The target is a bacterial DUF4269 domain-containing protein.

Target sequence: MEKDWTNIEYLLNGNTKQQQSYNILMNANIFRILKEYSPILVGTIPLEIDIEKSDLDIICEVHNFYEFEKLIKNSFQKYENFNINKINENQAIVANFFIKEFEIEIYGQAIPTKEQYGYRHMIIEDKILKLGGNKLKREIINLKRNGIKTEPAFAKYLNLNGNSYEELLKLENMSNRDIELILS

Starting minibinder: MRRRERKYRIDYPGSSAYVIMTIDEDDDDPSNAEYRYFDEDGEEISASELSYRLFKAYQEYKARQ

Structure prediction before any mutation:
């Protein structure tokens, strides 16, 4: 049965960082506050490829940016280093703040969260990690510790040429067998 | 089975898109709305295509931070 990425309870059964993430998110009521915006936790912590400075990234589907901005300010402006930016007319809205050692980023766009690149990258990266095993996971983490961003690290490991973010997504429609061949 | 429509605009570097939201007239819950997306020429595009365009725009924003 496929994992439900929209439910953060999987973090409870995860590593120490994932369990700490769960507690941060629950204590701050983040997913309850964002419930009407289809929130999804994405990025490296869900995939267990985080390094020391990895963030908690939450994507949202937003169609009323004024009301979303009000909600974000009312709910999270109290947190350390709170910052919110509306990017152009309805292009995106991004909020950043800290809770303890975790930097939280909330990112809103006017499209379904399962169509956003953050989700789509996470899904294909999860599939690649499951098929490539611990050898791949260790190398991705090594590349990231050397300053390479996540999607470029996957593209480098897979020997993909071109824009890493675009080329990686081309794999989302491939079968497991085809991906295993690329990995071999 | 009457439906309401609302239209709003999305601007990003070098282009724009617009969204048409439709929802049953009797439905007060905006989460039940359906969304269709159009480029600046009026051609319908998928959410996936708009996601790509917005992703590229956001990469440019992040590079300037």
């Amino acid at each position: 049965m496929e994992k439900d990425w929209t439910n953060i309870e999987y973090l409870l059964n995860g590593n120490t960082k994932q369990q700490q993430s769960y507690n941060i998110l629950m204590n701050a009521n983040i997913f309850r506050i964002l419930k009407e915006y289809s929130p999804i936790l994405v990025g490296t912590i869900p995939l267990e490829i985080d390094i020391e400075k990895s963030d908690l990234d939450i994507i949202c589907e937003v169609h009323n940016f004024y009301e979303f901005e009000k909600l974000i300010k009312n709910s999270f402006q109290k947190y350390e280093n709170f910052n919110i930016n509306k990017i152009n007319e309805n292009q995106a809205i991004v909020a950043n703040f800290f809770i303890k050692e975790f930097e939280i980023e909330i990112y809103g766009q006017a499209i379904p969260t399962k169509e956003q690149y953050g989700y789509r990258h996470m899904i294909i990266e999860d599939k690649i990690l499951k098929l490539g095993g611990n050898k791949l996971k260790r190398e991705i983490i090594n590349l990231k510790r050397n300053g390479i961003k996540t999607e470029p690290a996957f593209a480098k490991y897979l020997n993909l040429n071109g824009n890493s973010y675009e080329e990686l997504l081309k794999l989302e429609n491939m079968s497991n067998r085809d991906i295993e061949l690329i990995l071999s | 089975m009457r439906r309401r429509e609302r239209k709003y605009r999305i601007d990003y570097p070098g282009s724009s898109a617009y969204v048409i939201m439709t929802i049953d007239e009797d439905d007060d819950d905006p989460s039940n709305a359906e969304y269709r997306y159009f480029d600046e020429d009026g051609e319908e595009i998928s959410a996936s295509e708009l996601s790509y365009r917005l992703f590229k725009a956001y990469q440019e924003y992040k590079a300037r931070q």

Every structure and outcome here was computed, and none was measured.

The likely effect of Ile10Tyr + Gln59Lys was much weaker binding than in the starting design, the first baseline. Ile10, on the binder's first strand, had rested against the target's Asn90, while Gln59, on its helix, only grazed the target's Tyr165. The mutant found no reliable pose. A bulky ring may have crowded the strand, but the lysine could also have been responsible.

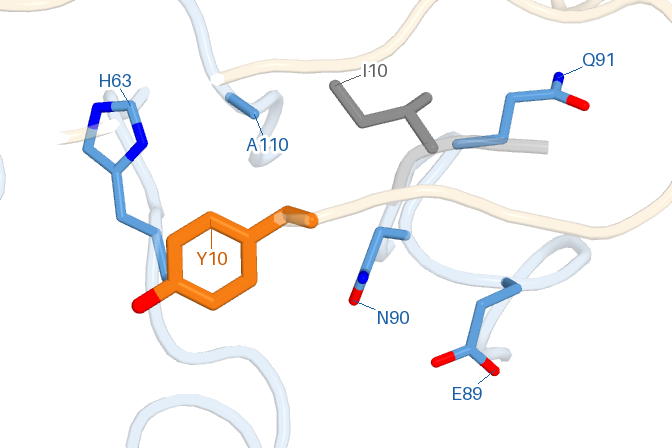
Ile10Tyr laid onto the baseline pose near the target's Asn90 and Ala110, with the old side chain gray, the new one orange and target residues blue. Here and below, any dashes link polar atoms that lie close in one sampled model; the description keeps to bonds found in a majority of the models.

In the Ser48His + Ser51Ala mutant, the binder's predicted hold on the target was stronger. On the helix, Ser48 had hydrogen-bonded to the target's Arg120, and the longer histidine reached Glu115 as well. Ala51 gave up serine's bond to the Glu115 backbone and only brushed the surface. Histidine can both donate and accept hydrogen bonds, which may suit these oppositely charged neighbours, though neither swap was tested alone. This became the baseline.

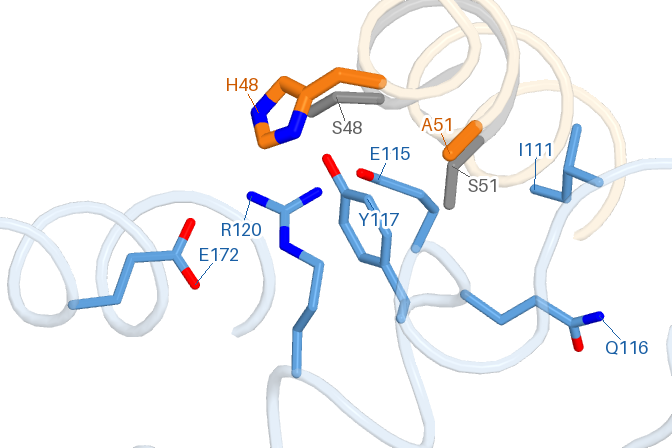
Ser48His and Ser51Ala near the target's Glu115, Tyr117 and Arg120.

The computed outcome for Leu54Ala + Phe55Tyr was a large loss against that baseline. These helix residues had made nonpolar contacts, Leu54 with the target's Gln109 and Ile111, and Phe55 with its Tyr117 and Tyr165. No dependable pose emerged. Trimming the leucine may have left a gap, or the added hydroxyl may have fitted poorly among the rings.

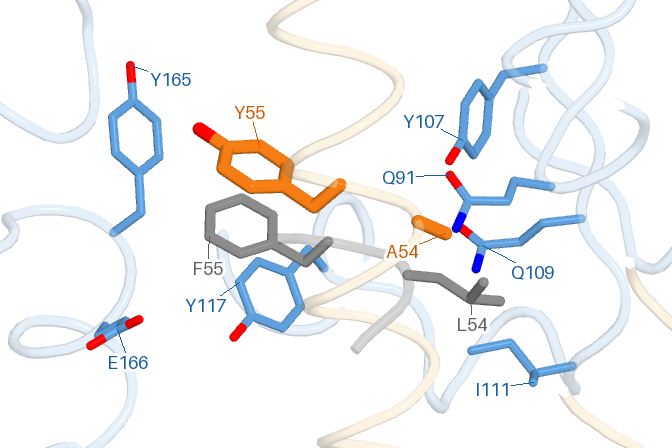
Leu54Ala and Phe55Tyr beside the target's Gln109, Ile111, Tyr117 and Tyr165.

Once Pro13Glu + Lys56Tyr was made, the modelled interaction was strengthened. In a binder loop, Pro13 had hardly met the target, whereas Glu13 hydrogen-bonded to its Asn88 and, through the backbone, to Gln91. On the helix, Tyr56 replaced lysine's salt bridge to the target's Glu166 with a hydrogen bond and close packing. Elsewhere, the binder's Tyr61 picked up a bond to Asn85, and its Ile10 slipped off Ala110. Either swap could have supplied the gain, and both were carried forward.

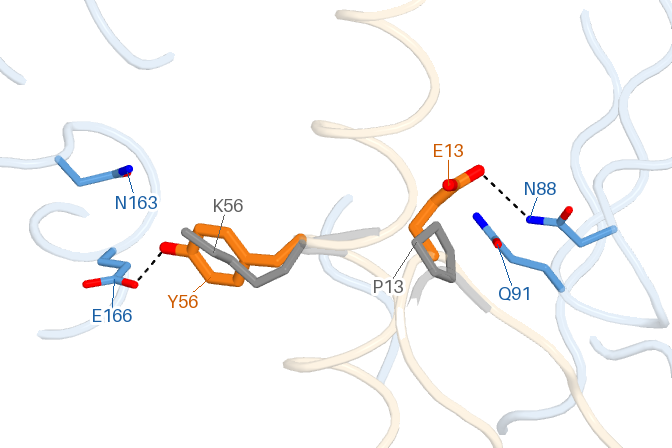
Pro13Glu and Lys56Tyr with the target's Asn88, Gln91 and Glu166.

Against the new baseline, Asp11Gln likely won on binding. Both residues lay against the target's Glu89 and made a backbone-to-backbone hydrogen bond with it. Nearby, the binder's Arg9 gained a salt bridge to Glu89, while its Glu13 lost the backbone bond to Gln91. Removing a negative charge beside a glutamate plausibly eased repulsion. Gln11 joined the baseline.

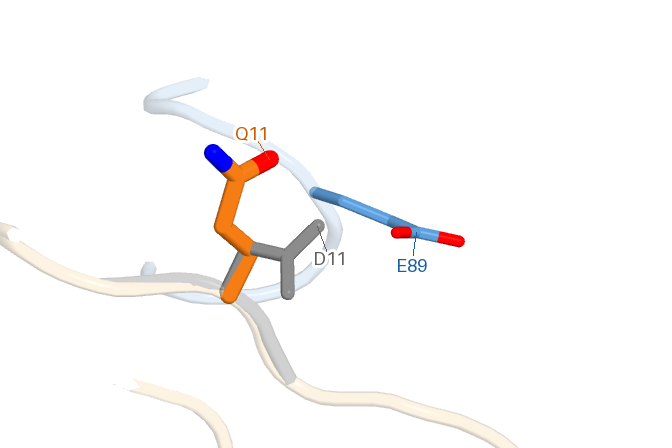
Asp11Gln next to the target's Glu89.

Glu13Gln + Tyr61Ser was predicted to make binding much weaker, and the mutant had no convincing pose. The binder's Glu13 was by now only skimming the target, but Tyr61, late in the helix, bonded to the target's Asn85 and leaned on Ile87. Serine keeps a hydroxyl without the ring's reach or surface, making it the likelier culprit, though unproven.

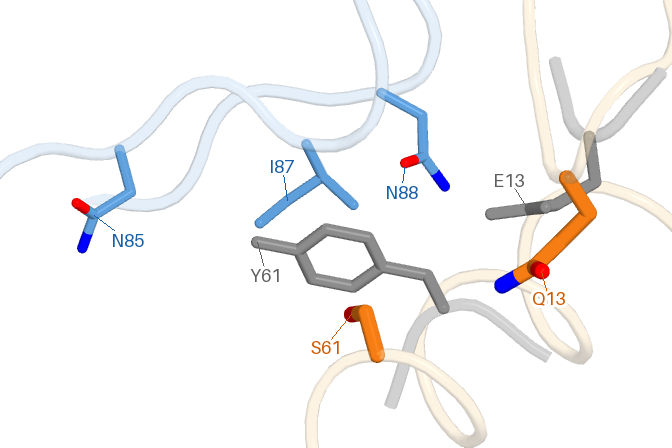
Glu13Gln and Tyr61Ser near the target's Asn85, Ile87 and Asn88.

With Tyr12Thr + Phe55Trp, the binder's modelled grip was far weaker. Tyr12, on the first strand, had lain against the target's Gln91, which the short threonine scarcely reached. Trp55 kept phenylalanine's contacts with the target's Tyr117 and Tyr165. The binder's Tyr8 and Gln11 made new contacts, but these did not rescue the mutant.

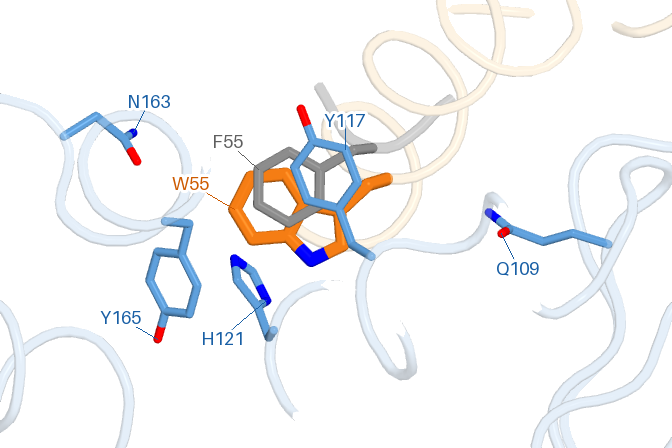
Phe55Trp among the target's Tyr117, His121 and Tyr165.

For Arg9Ser + Leu50Arg, the predicted result was a heavy loss. Ser9 kept none of arginine's contacts, including the salt bridge to the target's Glu89 and the backbone bond to Asn90. On the helix, Arg50 touched the target's Ile111 as leucine had, and added a bond to the Ala110 backbone. The binder also shifted, pulling its Tyr8 away from His63 and Ala110. The new bond apparently could not make up for a loosened first strand.

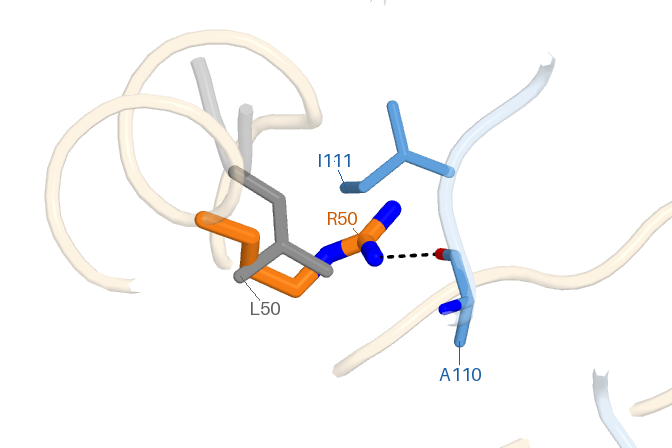
Leu50Arg beside the target's Ala110 and Ile111.

Making Gln11Lys + Ala57Asp undermined the computed interaction. Lys11 kept glutamine's contacts with the target's Glu89 but formed no salt bridge, despite the opposite charges. On the helix, Ala57 had just grazed the target's Gln91, and Asp57 hydrogen-bonded to it and pressed against it. Meanwhile the binder's Tyr58 and Tyr61 both left the target's Ile87. That lost hydrophobic contact may have outweighed the polar gain.

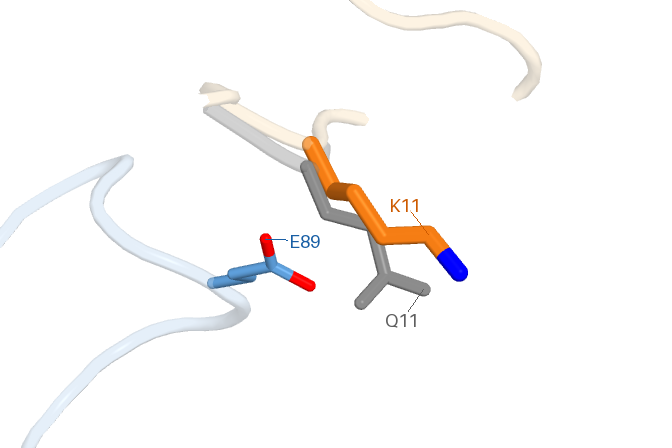
Gln11Lys next to the target's Glu89.

Compared with the baseline, Phe55Ala + Tyr61Phe likely lost by a wide margin. Ala55 still touched the target's Tyr117 but no longer reached Tyr165. Phe61, lacking a hydroxyl, gave up the bond to the target's Asn85 and moved from Ile87 to Val94, Glu105 and Tyr107. The binder's Tyr58 also left Ile87, settling against Tyr117 and Gly118. The helix seemed to have lost its seating, which either swap could have caused.

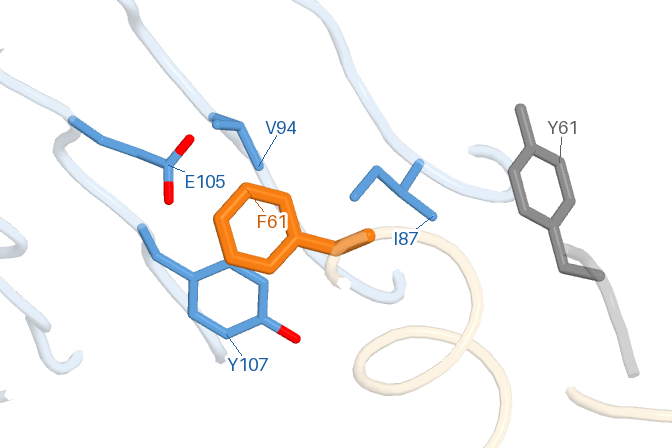
Tyr61Phe near the target's Ile87, Val94, Glu105 and Tyr107, with the old binder laid onto the new pose.

The likely effect of Phe55Trp alone was that binding got neither stronger nor weaker. The larger ring met the same target residues, Tyr117 and Tyr165, so the site appeared to have room for it without rewarding it. This also pointed to Tyr12Thr as the main problem in the earlier pair. The baseline kept Phe55.

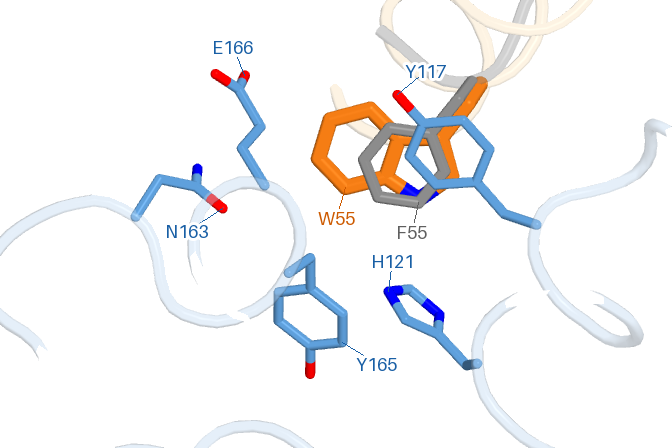
Phe55Trp beside the target's Tyr117 and Tyr165.

In the Pro30Met + His48Phe mutant, the predicted hold was weaker. Pro30, in a binder loop, had only brushed the target's Glu36, and methionine made no lasting contact. Phe48 lay against the target's Arg120 but could not replace histidine's hydrogen bond to Glu115. This charged patch may prefer a polar partner, although losing proline could also have loosened the loop.

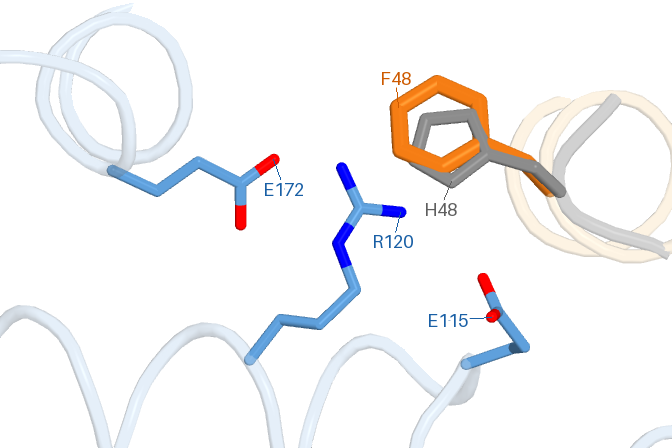
His48Phe near the target's Glu115, Arg120 and Glu172.

The computed outcome for Asp24Ile + Tyr61Phe was a large loss, with no trustworthy pose. Asp24, on the binder's second strand, had no regular contact with the target, so any harm there was probably indirect. Phe61 again lacked the hydroxyl that had reached the target's Asn85. A second setback with this swap suggested that the hydroxyl mattered, without isolating it.

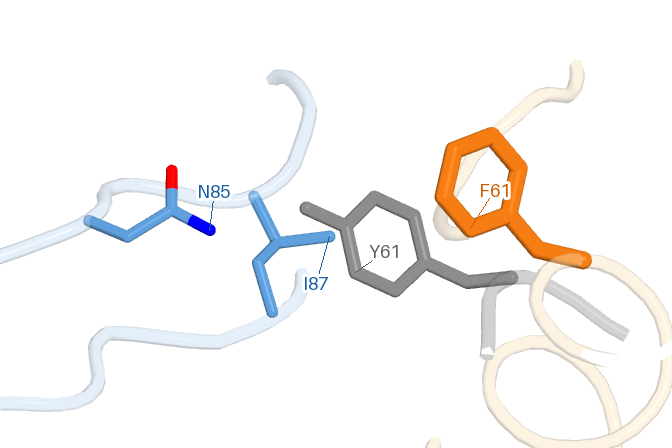
Tyr61Phe laid onto the baseline pose beside the target's Asn85 and Ile87.

Once Tyr12Gln was made, the modelled interaction was badly undermined, and no clear pose remained. This lone swap removed the binder ring that had rested on the target's Gln91. Glutamine is longer than the threonine tried earlier, yet it also fared poorly. The position seemed to need a broad aromatic face, whether to cover Gln91 or to support the binder's own fold.

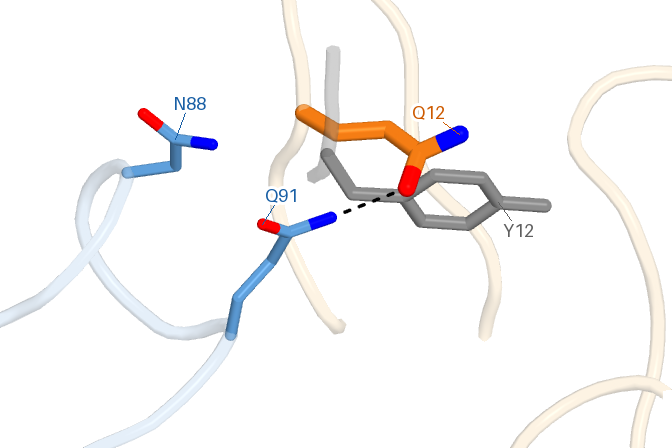
Tyr12Gln near the target's Asn88 and Gln91.

Against the baseline, Ile10Val + Tyr35Ala likely lost heavily on binding. Ile10 had nestled against the target's Asn90 and Ala110, and Tyr35, on the binder's third strand, against His63. Both swaps removed packing surface, a single carbon in one case and a whole ring in the other. The mutant could not be placed with any certainty, so their shares of the damage stayed unknown.

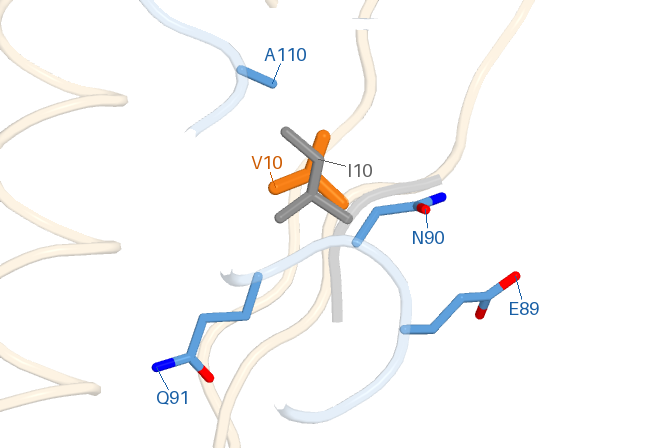
Ile10Val laid onto the baseline pose near the target's Asn90 and Ala110.

Tyr37Ile was expected to make binding much weaker. From the binder's third strand, Tyr37 had hydrogen-bonded to the backbone of the target's Ala110 and packed against Ile111. Isoleucine suits a strand and is hydrophobic, but it is shorter and has no hydroxyl. The mutant lacked a reliable pose, suggesting that nonpolar character alone was not enough here.

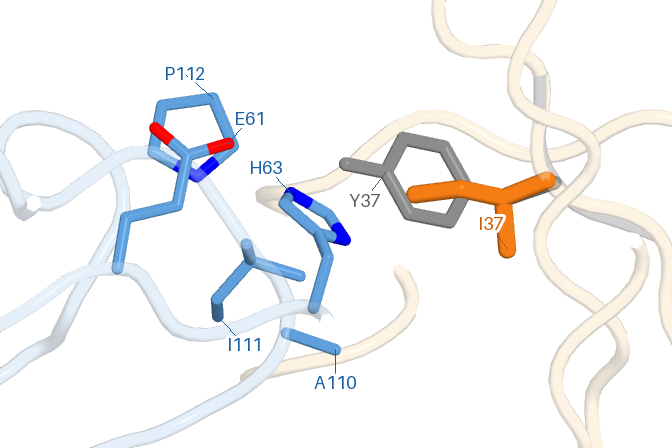
Tyr37Ile laid onto the baseline pose beside the target's Ala110, Ile111 and Pro112.

With Gln11Asn + Tyr61Leu, the predicted hold was far weaker, and no credible pose appeared. The binder's Gln11 had paired with the target's Glu89 through its backbone, which asparagine could in principle also do, though it is less at home in strands. Leu61 offered a nonpolar partner for the target's Ile87 but no side-chain bond to Asn85. Either swap could have hurt, though every mutant that replaced Tyr61 fared badly.

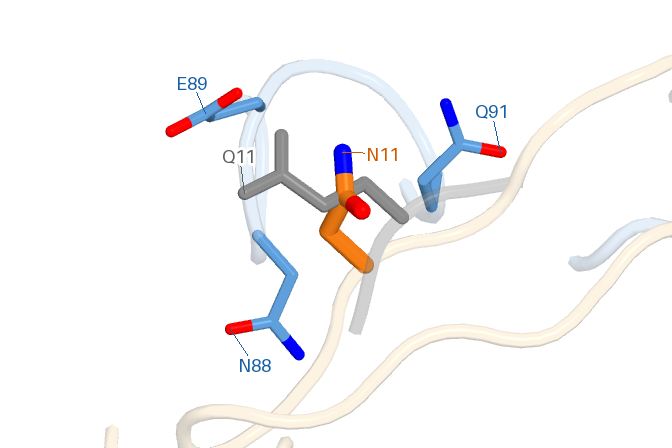
Gln11Asn near the target's Asn88, Glu89 and Gln91.

The best design overall carried Asp11Gln + Pro13Glu + Ser48His + Ser51Ala + Lys56Tyr. It was predicted to bind far better than the starting design, with a well-defined interface, although Glu13 and Tyr56 were not among its steady contacts.

Final sequence: MRRRERKYRIQYEGSSAYVIMTIDEDDDDPSNAEYRYFDEDGEEISAHELAYRLFYAYQEYKARQ

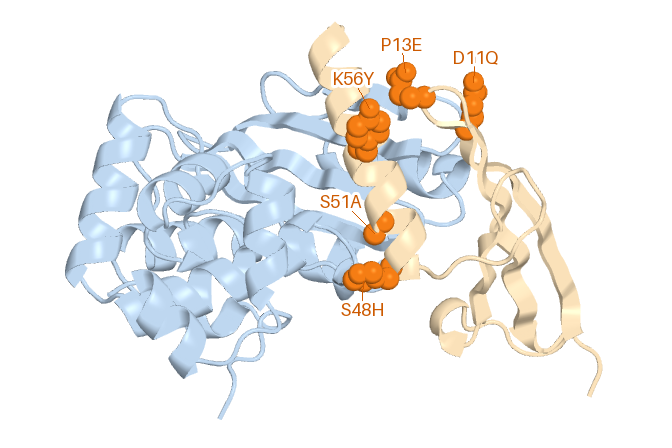
The whole final complex, with the target pale blue, the binder pale orange and side chains that differ from the start as orange spheres.

For this target, the predictions favor a binder whose first strand runs along the target's Glu89, Asn90 and Gln91. That means arginine at binder position 9 for the salt bridge, isoleucine at 10, neutral glutamine at 11 and tyrosine at 12. The binder's Tyr8 and Tyr35 cover the target's His63, and its Tyr37 bonds to the Ala110 backbone. Single swaps made the clearest case for keeping Tyr12 and Tyr37, and for choosing glutamine over aspartate at 11.

Along the binder's helix, the predictions favor histidine at 48 facing the target's Glu115, alanine at 51, and leucines at 50 and 54 against Ile111 and Gln109. Phenylalanine or tryptophan at 55 suits the target's Tyr117 and Tyr165. The binder's Tyr58 and Tyr61 cover Ile87, with Tyr61 also reaching Asn85, although the evidence on the helix came mostly from paired swaps. The models argue against shrinking the interface rings, removing hydroxyls that bond to the target, placing an acid beside Glu89, or gaining a polar contact at the cost of established packing.